The target was the C-terminal nickel-binding domain of a bacterial protein related to the transcription factor NikR. The site was a largely helical surface bordered by strands and loops, mixing charged side chains with nonpolar patches.

Target sequence: MEERAVGVIAIIIRDRSETANLVNETLAPFADMIIGRMGLPYHERNLNLITLMVDATTDRIGALTGKIGMIEGVTVKSTLAKL

Starting antibody Fv: VH: EVQLVESGGGLVQPGGSLRLSCAASGFTLSDAAMNWVRQAPGKGLEWVGEILPSPYTVTTHYAESVKGRFTISRDDSKNSLYLQMNSLKTEDTAVYYCARLVYPVPDSEKYPQPKSPWGQGTTVTVSS VL: DIVMTQTPLSLSVTPGQPASISCKSSQSLDQSGQPTNLNWVLQKPGQSPQRLIYEVSKRDSGVPDRFSGSGSGTDFTLKISRVEAEDVGVYYCMQLGLGATFGQGTKLEIK

A model of the two together, with the target as the first chain:
Amino acid sequence: MEERAVGVIAIIIRDRSETANLVNETLAPFADMIIGRMGLPYHERNLNLITLMVDATTDRIGALTGKIGMIEGVTVKSTLAKL
Amino acid sequence: EVQLVESGGGLVQPGGSLRLSCAASGFTLSDAAMNWVRQAPGKGLEWVGEILPSPYTVTTHYAESVKGRFTISRDDSKNSLYLQMNSLKTEDTAVYYCARLVYPVPDSEKYPQPKSPWGQGTTVTVSS
Amino acid sequence: DIVMTQTPLSLSVTPGQPASISCKSSQSLDQSGQPTNLNWVLQKPGQSPQRLIYEVSKRDSGVPDRFSGSGSGTDFTLKISRVEAEDVGVYYCMQLGLGATFGQGTKLEIK
């Protein structure tokens, strides 16, 4: 029996191409849990912004956010609703 | 009750291959981030690699020391984890543990922390 | 890779006395909006490792309250308020993120 959650994950990336590539590579294994995604290169502040809408087990969400959050230059925050 | 049991260790010559197995009971392996961790004689713990929780894709990551030589896989129908070790070196001699290492969810206070079991280990000796 | 450095590597303690183990990471483990995934693992003599502390300071099920963890950033500490004979073993700190890294281990012995 696995706990599941639905929610939003915000990712803020300092504007470096290698960091954005690493974030996308790290996200790729989780594609099936992402039910919506919006990305915005925000050149005025040298940032890349990504918003993910997710539906997954808490283990998978934790793996995604835990790995992304350890990438230098990346901030991750989330709001989750228990199902 | 949650349990992990490793098997498949033995004596092998340098350059050889060996496949380790880890049978899980009391939880579903595909729901968990599963890991191999090794311990050389008289030494500390060293992470070998992981396989991420996913029913659809197989995603693995490895320590640099084993990348290209070791492969982690999972058989969901048998609830079993595997470590295929190729091109073995004497420095691969160790007790190999399978373990669930837990990535906490962002709102961890709202959710029970999953158990983090370790198996009993299986011994691999690489020697000529 | 994140390097985890433990001090001391060995402790010899009289029963009933406190013990303290330091763990330093080569880079900050702090994450905004995320729990810090710093763990303490105990390997008793002849046994496999077992999780003791998770998320810096939370005790795993069945772990006595004489064990406490603390820290942030790069500096983490495990304390045992009153060491008992059953506490002998090797204590490892471990971070889990992009991969996992263990400290060298601290061997705890009873005088």
């Amino acid at each position: 029996m696995e706990e599941r959650a639905v929610g939003v994950i915000a990712i803020i990336i300092r504007d470096r191409s290698e960091t954005a590539n690493l974030v996308n590579e790290t996200l790729a294994p989780f594609a099936d849990m992402i039910i919506g995604r919006m990305g915005l290169p925000y050149h005025e502040r040298n940032l890349n912004l990504i918003t993910l809408m997710v539906d997954a087990t808490t283990d998978r969400i934790g793996a995604l956010t835990g790995k992304i959050g350890m990438i230098e230059g990346v901030t991750v925050k989330s709001t989750l609703a228990k199902l | 009750e949650v349990q992990l049991v490793e098997s498949g260790g033995g004596l092998v010559q340098p350059g050889g291959s060996l496949r380790l197995s880890c049978a899980a009971s009391g939880f579903t392996l595909s729901d968990a981030a599963m890991n191999w961790v090794r311990q050389a004689p008289g030494k500390g713990l060293e992470w070998v690699g992981e396989i991420l929780p996913s029913p659809y894709t197989v995603t693995t990551h490895y320590a640099e020391s084993v990348k290209g030589r070791f492969t982690i896989s999972r058989d969901d129908s048998k609830n079993s984890l595997y470590l295929q070790m190729n091109s073995l070196k004497t420095e691969d001699t160790a007790v190999y543990y399978c373990a669930r290492l837990v990535y906490p969810v962002p709102d961890s206070e709202k959710y029970p922390q999953p158990k983090s079991p370790w198996g009993q280990g299986t011994t691999v000796t690489v020697s000529s | 890779d994140i390097v985890m450095t433990q001090t001391p590597l060995s402790l010899s303690v009289t029963p009933g006395q406190p013990a303290s183990i330091s763990c330093k990471s080569s880079q900050s483990l702090d994450q905004s909006g995320q729990p810090t995934n710093l763990n303490w693992v105990l390997q008793k003599p002849g046994q496999s490792p077992q999780r003791l502390i998770y998320e810096v300071s939370k005790r795993d099920s069945g772990v006595p309250d004489r064990f406490s963890g603390s820290g942030s950033g790069t500096d983490f500490t495990l304390k045992i308020s009153r060491v008992e004979a059953e506490d002998v073993g090797v204590y490892y700190c471990m971070q889990l993120g992009l991969g996992a890294t263990f400290g060298q281990g601290t061997k705890l012995e009873i005088k």

Residues were numbered sequentially along each chain, without an antibody numbering scheme. All structures and binding outcomes were computational estimates, and none was measured. Each trial was compared with the parent, the best design up to that point.

In trial 1, heavy-chain Y111E in CDR-H3 was predicted to bind more weakly. The tyrosine had rested against target T58 and K82. Glutamate formed a salt bridge with K82 but gave up T58 and approached the acidic target E3. Lost packing and charge repulsion probably outweighed the new ion pair.

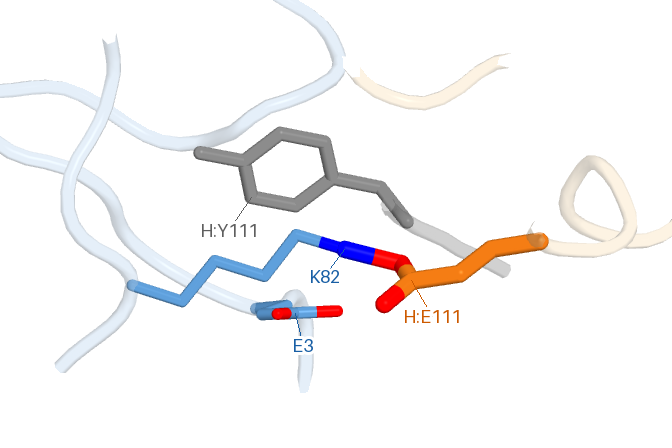
Heavy-chain Y111E near target E3 and K82 (blue), with the old side chain (gray) overlaid on the pose of the new one (orange). The close-ups each come from a single predicted structure, whose polar contacts are dashed; the text follows the consensus of the predictions, so the two can differ.

Trial 2, light-chain L29I in CDR-L1, left predicted binding about the same. Isoleucine settled against target M70, which leucine had only grazed, and light-chain S32 gained hydrogen bonds to target T75 and V76. Heavy-chain V105 lost contact with target I61, possibly offsetting these gains. The parent was retained.

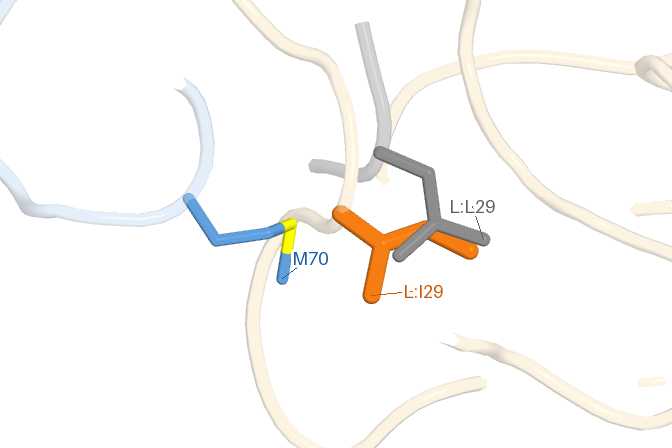
Light-chain L29I beside target M70.

Trial 3 combined heavy-chain T57S and Y111S and was predicted to bind more weakly. In CDR-H2, either residue at position 57 only brushed target P29. Serine at 111 hydrogen-bonded to target K82 but could not replace the ring's packing against T58 and K82. That loss seemed the likelier cause, although neither mutation was tested alone.

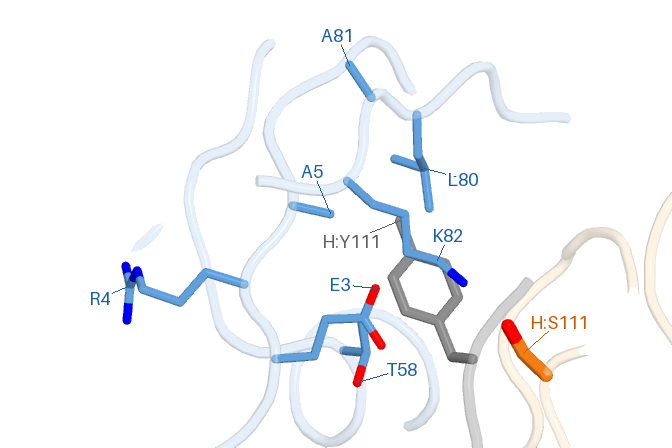
Heavy-chain Y111S near target T58, L80 and K82.

Weaker binding was also predicted for light-chain Q34W with Q95L in trial 4. The CDR-L1 tryptophan lay against target T65 and G66 but lacked the glutamine's hydrogen bond to T65, while position 95 stayed marginal to target M70. Light-chain L98 also lost its backbone hydrogen bond to target K67, suggesting that added bulk did not compensate for lost polar contacts.

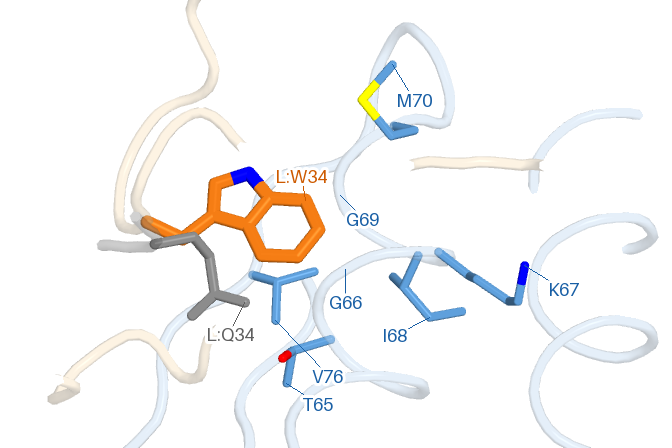
Light-chain Q34W near target T65, G66 and K67.

In trial 5, heavy-chain Y103F with light-chain Q31L was predicted to bind about as tightly as the parent, and was not kept. The CDR-H3 phenylalanine still covered target G62, A63 and K67 but lost the hydrogen bond to K67. Leucine preserved the glutamine's contacts with target G69 and M70. Ring packing thus appeared more important than the hydroxyl, unless the two mutations offset each other.

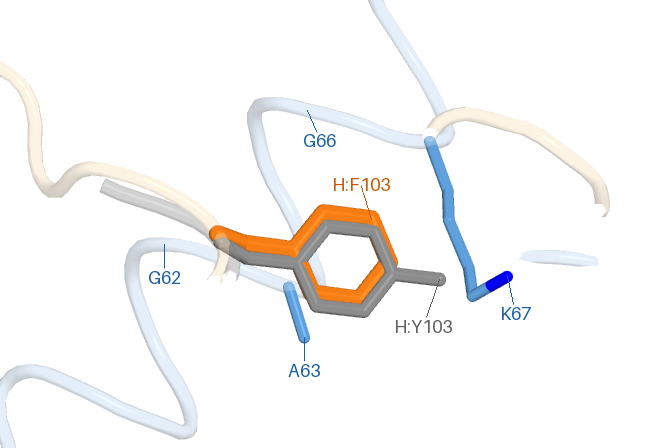
Heavy-chain Y103F beside target G62, A63, G66 and K67.

Heavy-chain Y111K, in trial 6, was predicted to bind more weakly. Lysine only skimmed target E3 and K82, and the tyrosine's contact with target T58 disappeared. A flexible, charged side chain was apparently a poor substitute for a broad ring, even with an acidic neighbor available.

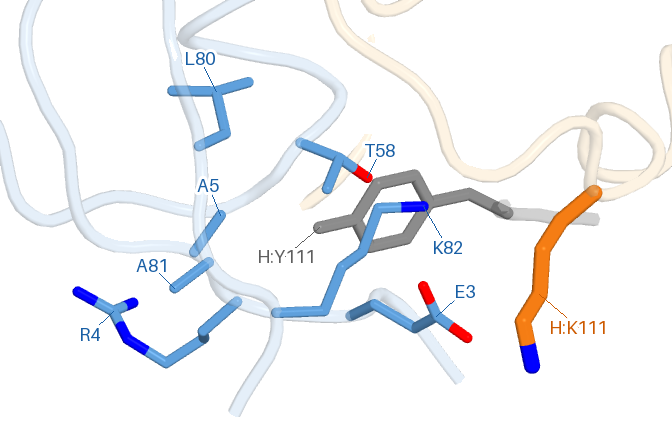
Heavy-chain Y111K near target E3, T58 and K82.

Trial 7 placed heavy-chain P55W in CDR-H2, and the variant was predicted to bind more weakly. Proline had scarcely reached target R60, whereas tryptophan lay against target D32 and made a backbone hydrogen bond to it. These added contacts did not explain the result.

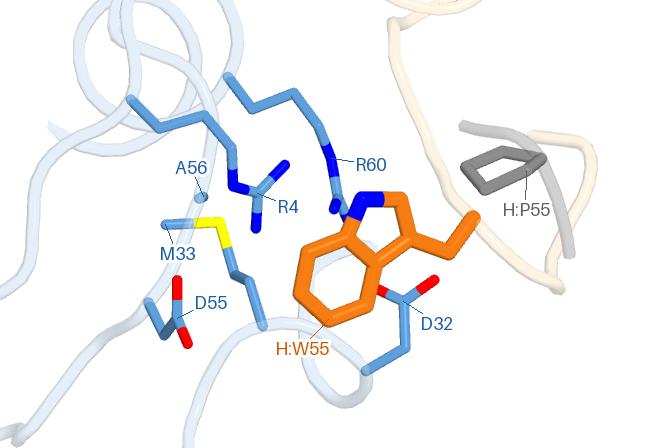
Heavy-chain P55W near target D32 and R60.

In trial 8, heavy-chain P53E weakened predicted binding. This CDR-H2 position kept its packing and backbone hydrogen bond with target R60, but the new carboxylate sat close to target D59. Repulsion between the two acids plausibly cost more than an added hydrogen bond to the R60 backbone returned.

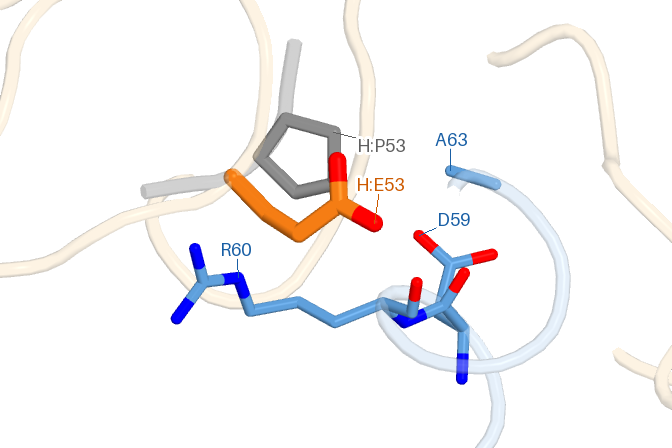
Heavy-chain P53E beside target D59, R60 and A63.

Trial 9 paired heavy-chain D31L with light-chain L98V and was predicted to bind more weakly. The CDR-H1 residue shifted its contact from target E2 to T57. In CDR-L3, valine kept the backbone hydrogen bond to target K67 but lost the leucine's packing against it, perhaps for lack of reach. Either mutation could have been responsible.

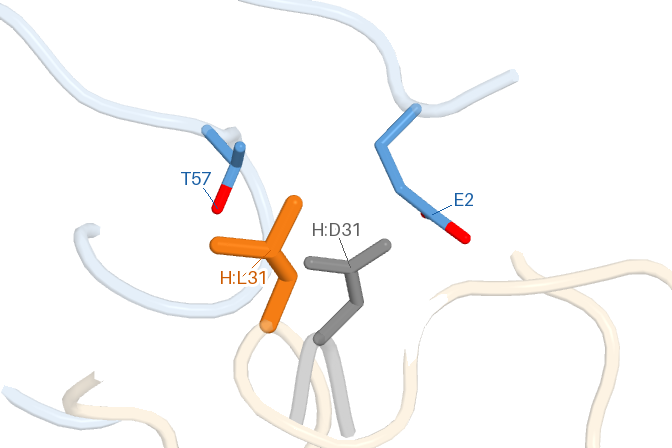
Heavy-chain D31L near target E2 and T57.

With heavy-chain K110E and Y111E, the trial 10 variant was predicted to bind more weakly. Position 110 lost its faint contacts with target L80 and K82. Glutamate at 111 again exchanged ring packing for a salt bridge to target K82 close to E3, and the second acid did not rescue that exchange.

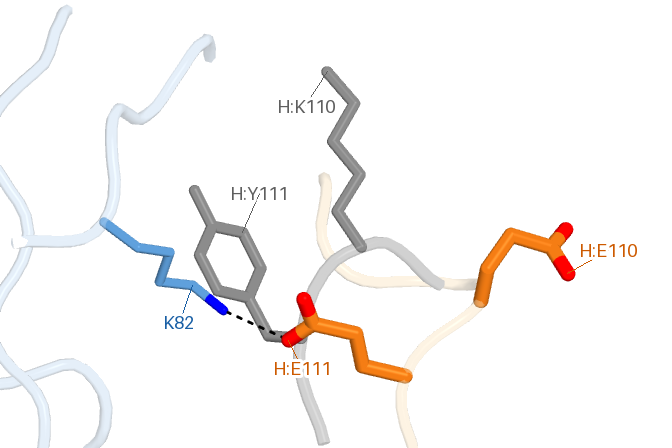
Heavy-chain K110E and Y111E near target K82, with the old binder overlaid on the new pose.

In trial 11, heavy-chain S54W was predicted to bind much more weakly. The small CDR-H2 serine had sat at the fringe of target D32 and R60. Tryptophan may have been too large for that space, but the variant could not be positioned reliably, so its contacts remained uncertain.

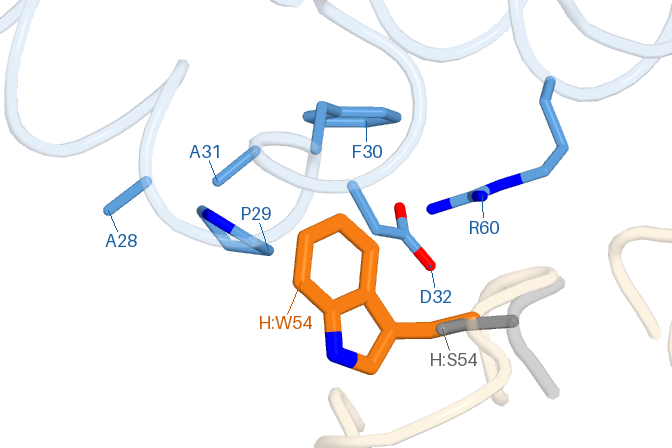
Heavy-chain S54W near target P29, D32 and R60.

Heavy-chain Y111F, in trial 12, was predicted to bind more tightly and became the parent. Phenylalanine kept the contacts with target T58 and K82 and added A5 and L80. Removing the hydroxyl probably let the ring settle into this nonpolar patch, consistent with the weaker predictions for glutamate, serine and lysine. Heavy-chain S54 also gained a hydrogen bond to the backbone of target P29.

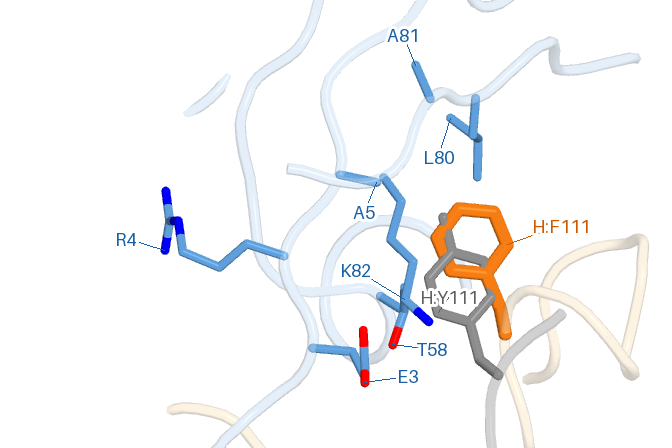
Heavy-chain Y111F among target A5, T58, L80 and K82.

Trial 13 combined heavy-chain Y103Q with light-chain G33W and was predicted to bind much more weakly. Glutamine touched target A63 and G66 but lost the tyrosine's contacts with G62 and K67, including the hydrogen bond. Tryptophan reached target T75 and K77, where glycine had made little contact. Losing the ring, losing glycine's backbone freedom in CDR-L1, or both could have explained the drop.

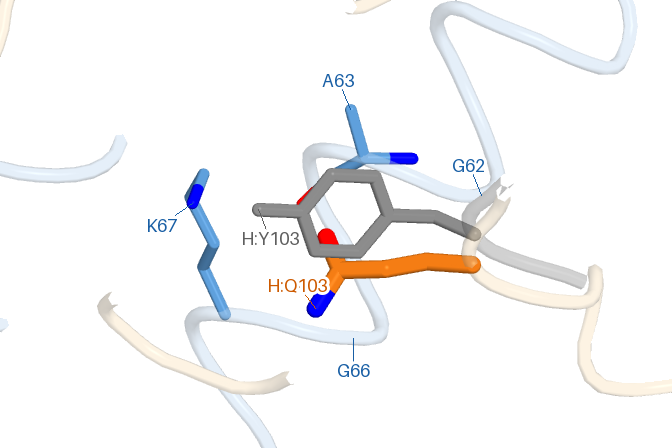
Heavy-chain Y103Q beside target G62, A63, G66 and K67.

In trial 14, heavy-chain V105A with light-chain Q31Y gave weaker predicted binding. The CDR-H3 valine had spanned target T58, I61 and L80, whereas alanine reached only T58. Tyrosine kept the glutamine's contacts with target G69 and M70. Reduced hydrophobic packing was a plausible cause, though light-chain L98 also lost its hydrogen bond to target K67.

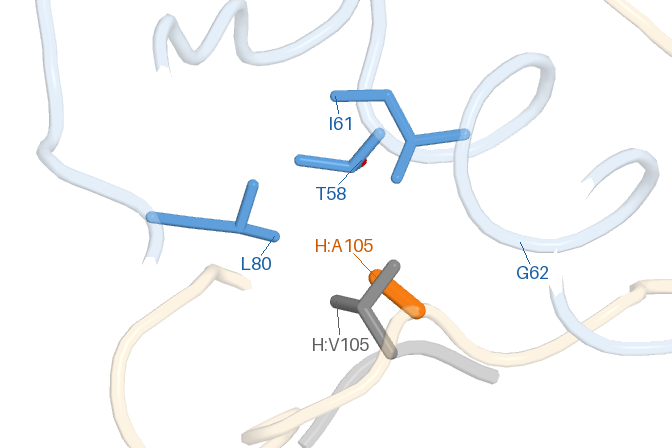
Heavy-chain V105A near target T58, I61 and L80.

Heavy-chain P114K with light-chain G97L, in trial 15, was predicted to bind much more weakly. Lysine gained a salt bridge to target E3, and leucine added contacts with target G66 and M70. However, heavy-chain L52 came away from target P29 and K67. Because proline and glycine often set loop shape, replacing them may have disturbed the wider fit.

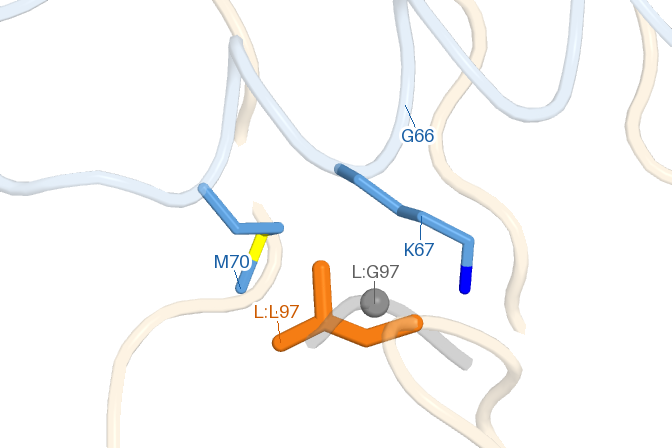
Light-chain G97L beside target G66, K67 and M70.

Trial 16 introduced heavy-chain P53A and P104A; the variant was predicted to bind more tightly, and both were carried forward. Alanine at 53 kept the packing and backbone hydrogen bond with target R60, without the charge that glutamate had brought. Position 104 remained peripheral, but nearby heavy-chain Y103 and P106 gained contacts with target G66 and L80, respectively. Other contacts were lost, so a favorable loop adjustment was only a tentative explanation.

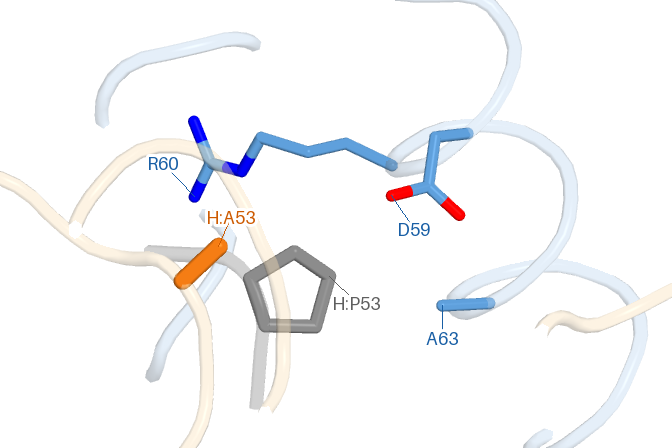
Heavy-chain P53A beside target D59, R60 and A63.

In trial 17, heavy-chain E50D with light-chain L98D was predicted to bind much more weakly. The shorter CDR-H2 acid kept its salt bridge to target K67. The light-chain aspartate lost the leucine's backbone hydrogen bond to K67 and its packing against target K67 and I71. This suggested that nonpolar cover suited the lysine's long side chain better than a second acid did, though the mutations were not separated.

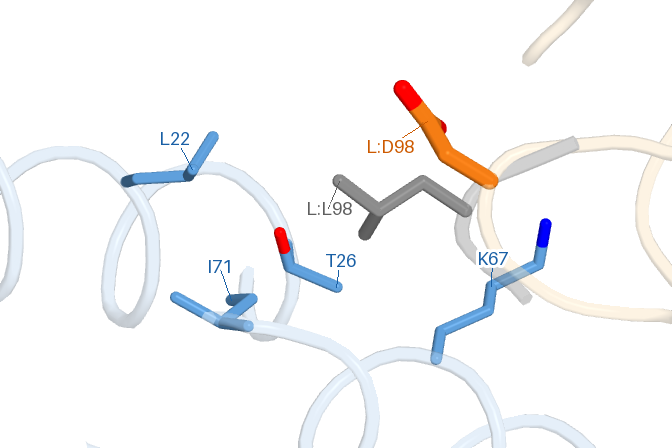
Light-chain L98D near target K67 and I71.

Trial 18 paired heavy-chain K115E with light-chain S32P and was predicted to bind more tightly, so both were kept. Neither residue at heavy-chain 115 held a stable target contact, and the CDR-L1 proline only grazed target V76. Elsewhere, heavy-chain V105 regained target I61 and L80, and heavy-chain F111 added target A81, while other CDR-H3 contacts lapsed. The benefit was probably indirect and could not be assigned to either mutation.

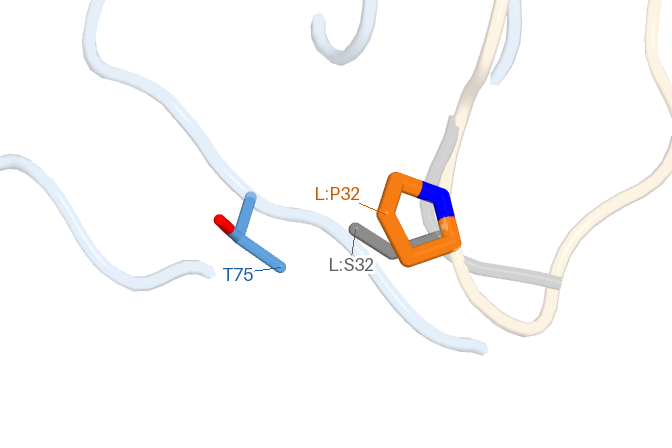
Light-chain S32P near target T75.

This variant was the best overall, carrying heavy-chain P53A, P104A, Y111F and K115E and light-chain S32P. It was predicted to bind much more tightly than the starting design, and its interface was modelled with confidence.

Final design: VH: EVQLVESGGGLVQPGGSLRLSCAASGFTLSDAAMNWVRQAPGKGLEWVGEILASPYTVTTHYAESVKGRFTISRDDSKNSLYLQMNSLKTEDTAVYYCARLVYAVPDSEKFPQPESPWGQGTTVTVSS VL: DIVMTQTPLSLSVTPGQPASISCKSSQSLDQPGQPTNLNWVLQKPGQSPQRLIYEVSKRDSGVPDRFSGSGSGTDFTLKISRVEAEDVGVYYCMQLGLGATFGQGTKLEIK

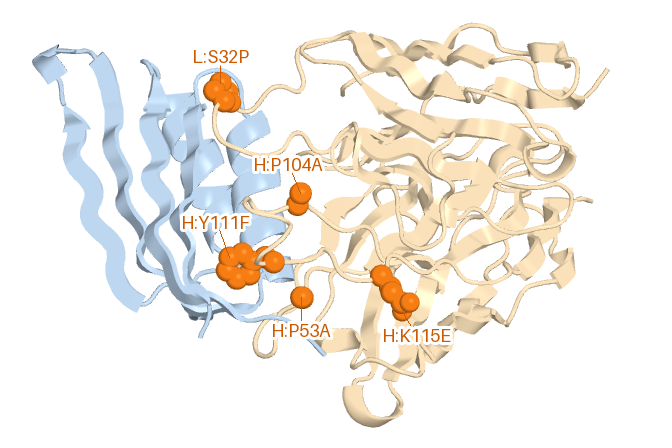
The final complex, with the target pale blue, the binder pale orange and side chains that differ from the start as orange spheres.

Overall, the predictions favored nonpolar CDR-H3 packing flanked by well-placed polar contacts. Heavy-chain 111 did best as phenylalanine against target A5, T58 and L80 to K82. Paired mutations gave more tentative support for valine at heavy-chain 105, reaching target I61 and L80, and an aromatic ring at heavy-chain 103, over the small helix residues G62, A63 and G66 of the target. Target K67 was best served by a salt bridge from heavy-chain E50 together with packing and a backbone hydrogen bond from light-chain L98. The favored design also set a small, uncharged residue at heavy-chain 53 against target R60, paired heavy-chain R100 with target E2 and D59, and hydrogen-bonded light-chain Q34 to target S78.

The predictions disfavored acids beside target E3 or D59, charged or small polar residues at heavy-chain 111, tryptophan at heavy-chain 54 or 55, and variants that shortened heavy-chain V105 or light-chain L98. An added salt bridge did not improve predicted binding when existing packing was lost along with it.